Student: The target is a bacterial YCII-related domain-containing protein: MSVFALHYTYGGPPELLAEHRPAHRAFLRELHERGVNLASGPLGDDAALVVLEAADAAEVERLIQDDPLVVHGVVTEHTVREWSVTIGAVGGA

The starting design is an 87-residue minibinder: PSLEEIYRIAKRYFLEMERNIYDEEAAERILERMERELEERGVDAAGYVIYLRSVLKDLREGEIEYMEALSDLARGVRLMVRWAEAQ

Here is the predicted structure of the unmutated complex.
């Protein structure tokens, strides 16, 4: 298991984000309860950072296909990068 | 209107809304005034107002906490400017 930084970039009209944000929060909350989403939140003006524990980047890519903001096109770009925590801690570790 | 002017208007209303965040009637009047002021300047603010109203609704219903609502409102100012620029 490794830690990944998932970076979302938002596009589209503000009302589309408003429409799907509640389901998106529920999606991330469920992953948090499972220990998968270690921490997540807004990043700057038009983005979000989601720090995930997963076996590999491909698993992260599969997980986000169920994210309402991805499904409904609010997320217009994303990146997945493995993140090695060398100082401090994220989640339980 | 310039993007700077749009930002100044939206930020002024954000600050007023922050002071009235738990007063539903006041917050709604603030949103209506902001929409009217922006539309008078040729800015279509309808989507932005929908977004801000959704943040206030989420706070009222306990779906988000105060600090998250403030963060979402503040970011909304910047999102509106970026959306206006893209139009």
């Amino acid at each position: 298991m490794s830690v990944f930084a998932l970076h979302y970039t938002y596009g589209g009209p503000p009302e589309l984000l408003a429409e799907h944000r509640p389901a998106h929060r529920a999606f991330l909350r469920e992953l948090h309860e499972r220990g998968v989403n270690l921490a997540s939140g807004p990043l700057g003006d038009d983005a979000a950072l989601v720090v995930l524990e997963a076996a590999d980047a491909a698993e992260v890519e599969r997980l986000i296909q169920d994210d309402p903001l991805v499904v409904h096109g609010v997320v217009t770009e994303h990146t997945v990068r493995e993140w090695s925590v060398t100082i401090g801690a994220v989640g339980g570790a | 209107p310039s993007l700077e002017e749009i930002y100044r208007i939206a930020k002024r209303y954000f600050l007023e809304m922050e002071r009235n965040i738990y007063d539903e009637e006041a917050a709604e009047r603030i949103l209506e005034r902001m929409e009217r002021e922006l539309e008078e300047r040729g800015v279509d603010a309808a989507g932005y107002v929908i977004y801000l109203r959704s943040v206030l609704k989420d706070l009222r219903e306990g779906e988000i906490e105060y600090m998250e609502a403030l963060s979402d409102l503040a970011r909304g100012v910047r999102l509106m400017v970026r959306w206006a620029e893209a139009q």

How does it sit on the target?

Tutor: Every structure and binding outcome discussed here is computed, not measured. The binder mainly uses helices 3 and 4. Its Ile50, Tyr51, Leu79 and Trp83 cover the target's stretch from Gly12 to Ala18, while Ile64 rests against target Arg25, and Arg75 against target Tyr10 and Pro42. Binder Asp58 and Asp72 form salt bridges with target Arg25 and Arg21, and binder Arg78 and Arg82 with target Asp45 and Asp46.

Student: What does the first step, Ile64→Leu in a binder loop, do?

Tutor: It is predicted to impair binding. Isoleucine lies against target Arg25, whereas the leucine variant cannot be placed reliably. Since the two are isomers, side-chain shape may matter here.

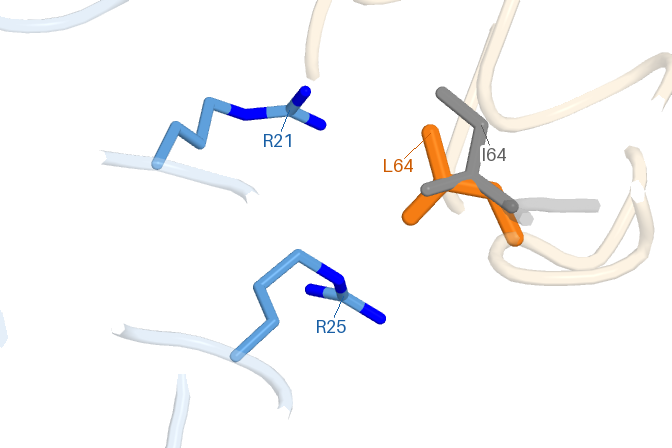
Ile64→Leu near target Arg21 and Arg25, with the old side chain gray, the new one orange and target residues blue. Each close-up shows one of several predicted models, with close polar atoms joined by dashes; only those that persist from model to model count as bonds in the text.

Student: And Met67→Gln with Arg78→Val, both in helix 4?

Tutor: The calculation favors the pair, which becomes the best design so far. Neither residue at 67 steadily touches the target. Val78 stays against target Asp45 without arginine's salt bridge, and binder Tyr51 gains contact with target Arg21. That bridge seems dispensable, but neither mutation can be credited alone.

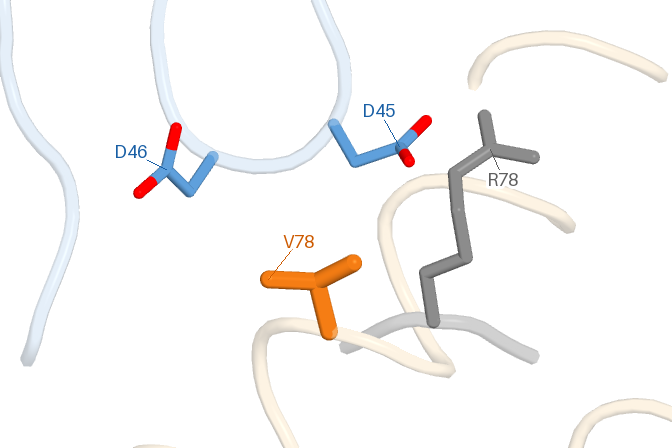
Arg78→Val beside target Asp45 and Asp46.

Student: What about Asp72→Val with Arg82→Met?

Tutor: Together they are predicted to be very harmful. These helix 4 residues normally pair with target Arg21 and Asp46, and without their charges no dependable complex emerges. Either loss, or both, could be responsible.

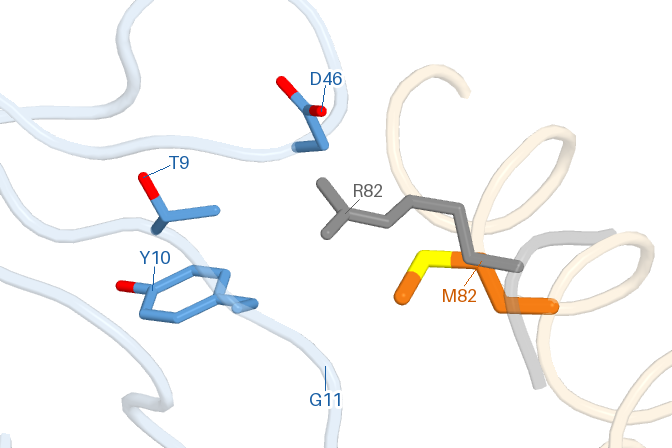
Arg82→Met, overlaid on the earlier design's pose, near target Tyr10 and Asp46.

Student: How does Tyr51→Thr in helix 3 fare?

Tutor: It is strongly disfavored by the calculation. Tyrosine spans target Pro14, Leu17, Ala18 and Arg21. Threonine is probably too short to cover that surface, and the binder's position becomes uncertain.

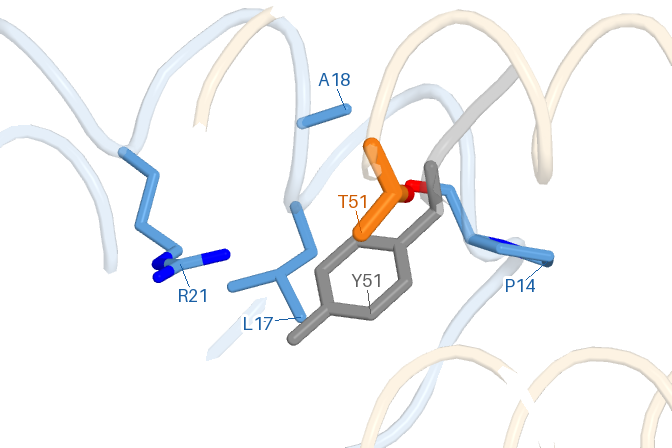
Tyr51→Thr with target Pro14, Leu17, Ala18 and Arg21.

Student: And Glu68→Lys in helix 4?

Tutor: Predicted binding is severely impaired, with no convincing arrangement of the two proteins. Glutamate only grazes target Arg25, but a positive charge near that arginine could repel it.

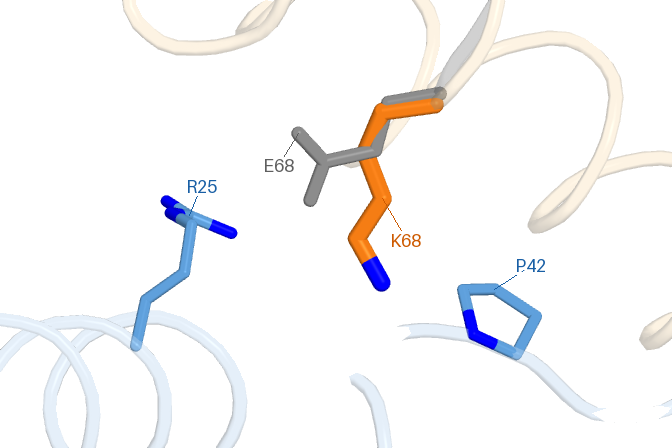
Glu68→Lys, superimposed on the earlier design's pose, near target Arg25 and Pro42.

Student: What happens with Arg75→Ala in the same helix?

Tutor: It is predicted to be harmless but no real gain, so it is not kept. Arginine hydrogen-bonds to target Tyr10 and lies against target Tyr10, Pro42 and Asp45; alanine retains only the last contact. Elsewhere, Asp72 gains a salt bridge to target Arg25, Asp58 loses one to target Arg21, and Tyr51 trades packing against that Arg21 for a hydrogen bond. These shifts may compensate.

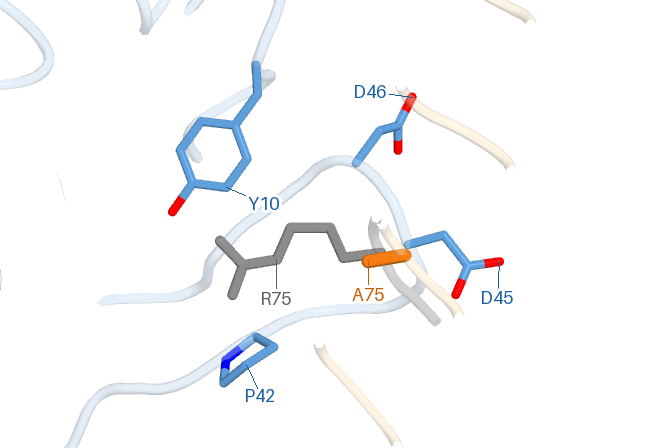
Arg75→Ala with target Tyr10, Pro42 and Asp45.

Student: And the loop mutation Glu63→Tyr?

Tutor: The calculation heavily disfavors it. Glu63 holds target Arg29 through a salt bridge and a backbone hydrogen bond. Neutral tyrosine cannot form that bridge, which may be why the variant finds no clear placement.

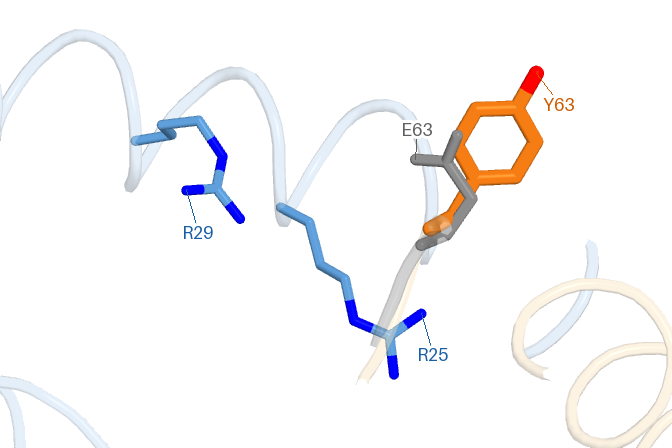
Glu63→Tyr near target Arg25 and Arg29.

Student: What does Arg75→Lys do?

Tutor: It is predicted to impair binding. Lysine still touches target Tyr10 and Asp45, but loses the hydrogen bond and the contact with target Pro42. Alanine loses those too without harm, so these losses alone don't explain the result.

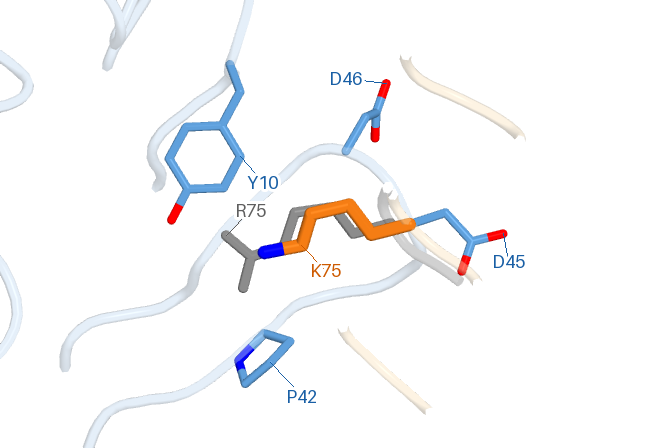
Arg75→Lys with target Tyr10, Pro42 and Asp45.

Student: How about Gly47→Asn in helix 3?

Tutor: This step is predicted to be very harmful. Glycine just brushes target Pro14 and Glu15, so there may be no room for a side chain. The variant's modelled complex is too uncertain to confirm that.

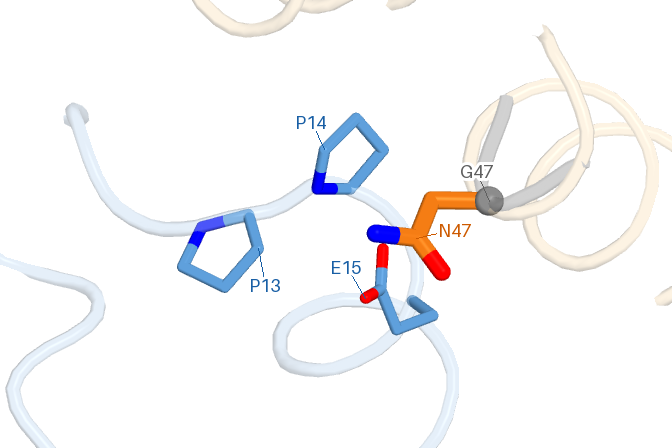
Gly47→Asn, placed on the earlier design's pose, near target Pro13, Pro14 and Glu15.

Student: And Trp83→Arg in helix 4?

Tutor: It is disfavored by the calculation. Tryptophan covers target Gly12, Pro13 and Pro14. Arginine keeps the proline contacts and adds a salt bridge to target Glu15, but Asp58 and Ile64 lose their contacts with target Arg25, among other shifts. A broad ring probably suits this glycine and proline surface better.

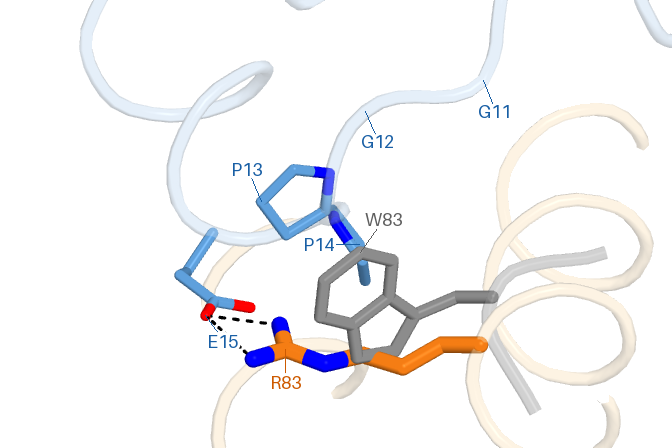
Trp83→Arg with target Gly12, Pro13, Pro14 and Glu15.

Student: What comes of Glu65→Asp in the loop?

Tutor: Binding is predicted to improve, and Asp65 joins Gln67 and Val78 in the best design so far. Neither residue at 65 steadily touches the target, so contacts offer no explanation. An effect on the loop's shape is possible.

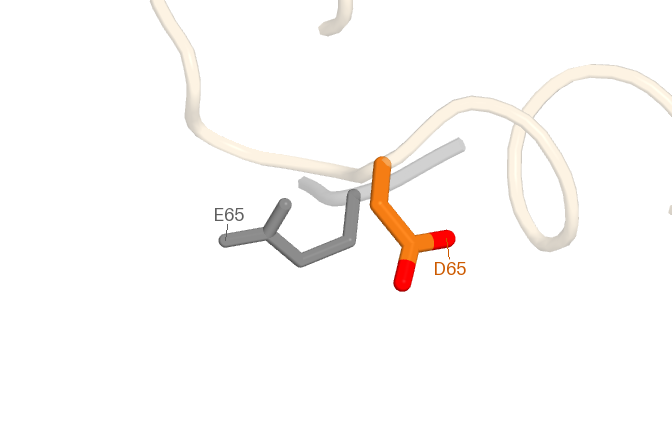
Glu65→Asp, with no target residue close enough to draw.

Student: And Arg75→Ile combined with Trp83→Arg?

Tutor: The calculation strongly disfavors the combination. Ile75 stays against target Tyr10 and Asp45 but lacks the hydrogen bond that arginine now makes to target Ala47's backbone. Arg83 pairs with target Glu15 and gives up tryptophan's packing, while Ile50 loses contact with that glutamate. Trp83→Arg is disfavored alone on an earlier design, so it plausibly contributes, but the shares are unknown.

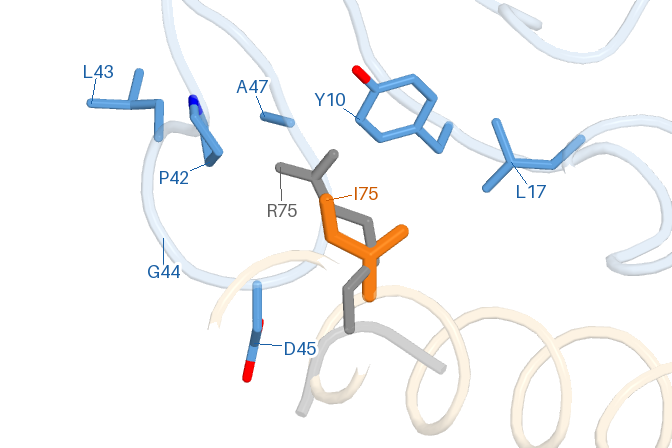
Arg75→Ile with target Tyr10, Pro42, Asp45 and Ala47.

Student: What about Tyr51→Ile with Glu63→Asp?

Tutor: They are predicted to impair binding greatly. Tyrosine covers target Pro14, Leu17 and Ala18, whereas isoleucine hardly reaches even that alanine. Asp63 preserves the salt bridge to target Arg29. Suspicion therefore falls on position 51, in line with the threonine result, though this step does not isolate it.

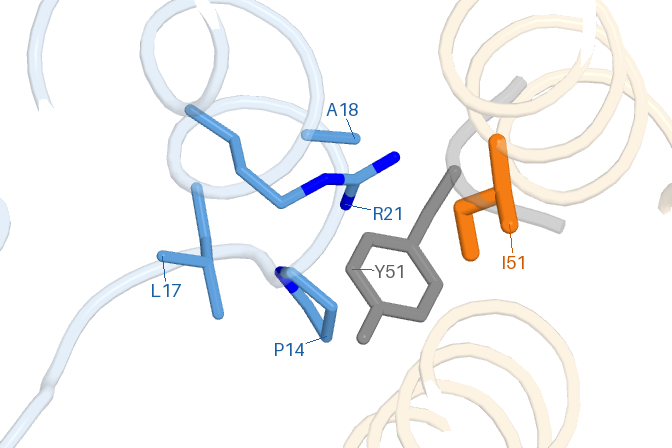
Tyr51→Ile with target Pro14, Leu17, Ala18 and Arg21.

Student: And Glu63→Phe with Arg82→Lys?

Tutor: This pair is predicted to be highly harmful, leaving no trustworthy complex. Phenylalanine cannot pair with target Arg29 as glutamate does. Lysine stays positive, but may not reproduce both arginine's bridge to target Asp46 and its hydrogen bond to target Tyr10's backbone. The effects cannot be separated.

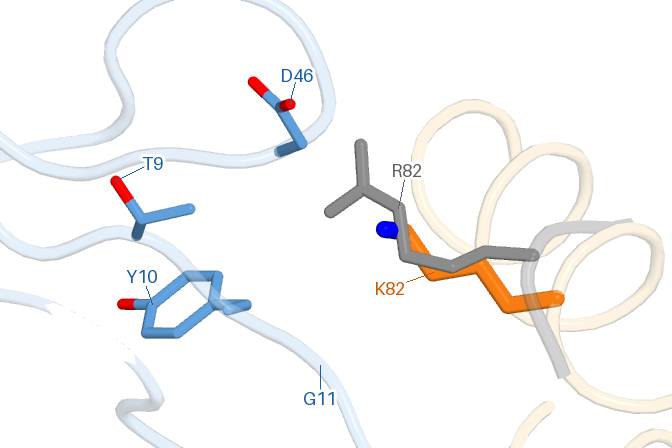
Arg82→Lys, overlaid on the earlier design's pose, near target Tyr10 and Asp46.

Student: How does Tyr48→Leu in helix 3 fare?

Tutor: It is predicted to improve binding greatly and is carried forward. Both side chains only skim target Pro14, so the contact changes lie elsewhere. Binder Leu79 and Met80 now meet that proline in place of Trp83, and Glu63 adds a salt bridge to target Arg25. Perhaps the smaller leucine lets the helices settle differently against the target.

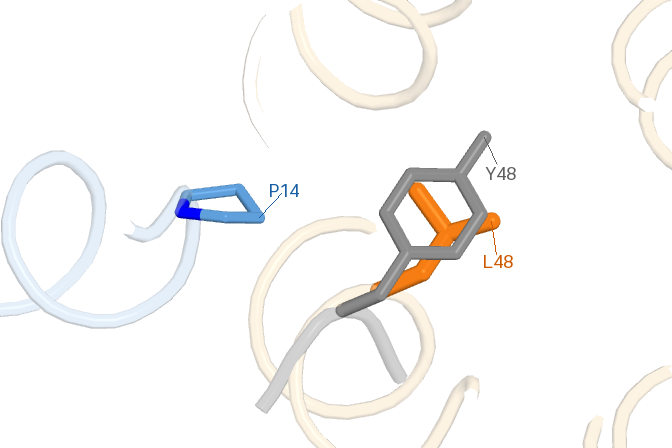
Tyr48→Leu beside target Pro14.

Student: And Met80→Lys in helix 4?

Tutor: The calculation sharply disfavors it and cannot place the binder with confidence. Methionine offers target Pro14 a nonpolar surface, where lysine would probably have to bury a charge.

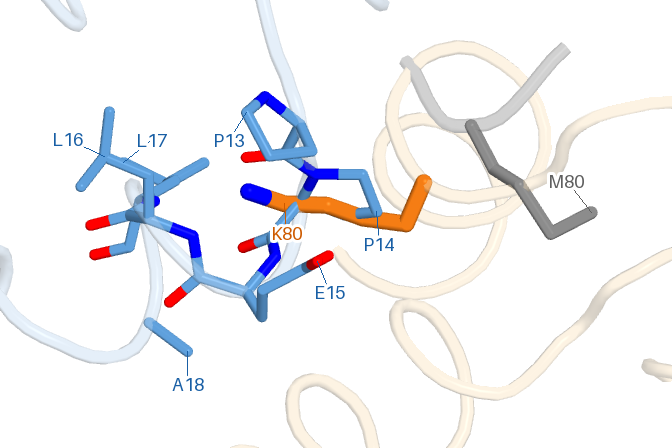
Met80→Lys, superimposed on the earlier design's pose, near target Pro13, Pro14 and Leu17.

Student: Which design comes out best overall?

Tutor: The one carrying Tyr48→Leu, Glu65→Asp, Met67→Gln and Arg78→Val. It is predicted to bind far better than the start, with a confidently modelled interface.

Its sequence is: PSLEEIYRIAKRYFLEMERNIYDEEAAERILERMERELEERGVDAAGLVIYLRSVLKDLREGEIDYQEALSDLARGVVLMVRWAEAQ

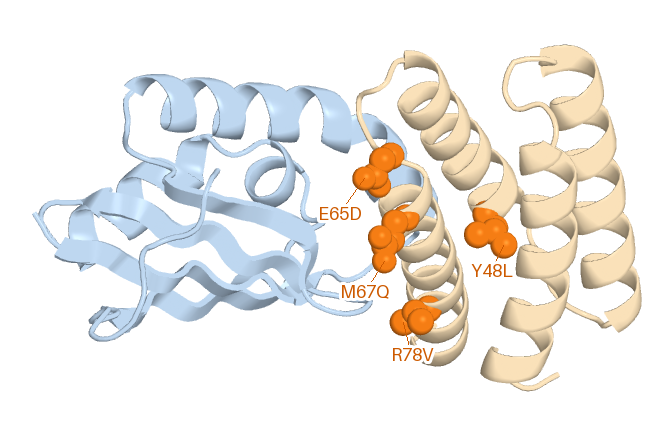
The whole final complex, with the target pale blue, the binder pale orange and side chains that differ from the start as orange spheres.

Student: So what does this target want from a binder?

Tutor: The predictions favor broad, largely nonpolar cover over target Gly12 to Ala18. That means aromatic rings at binder positions 51 and 83, supported by Ile50, Leu79 and Met80, with tiny glycine at 47 and leucine rather than tyrosine at 48.

They also favor complementary charges around that patch. Acidic side chains at binder positions 58, 63 and 72 meet target Arg21, Arg25 and Arg29, and binder Arg82 meets target Asp46. Not every charged contact seems necessary: position 78 accepts valine alongside Gln67, and 75 tolerates alanine, though lysine is disfavored. Away from the interface, aspartate is preferred to glutamate at 65.

The calculations argue against shrinking Tyr51, enlarging Gly47, swapping Ile64 for leucine, making position 63 aromatic, or putting positive charge at binder positions 68, 80 or 83.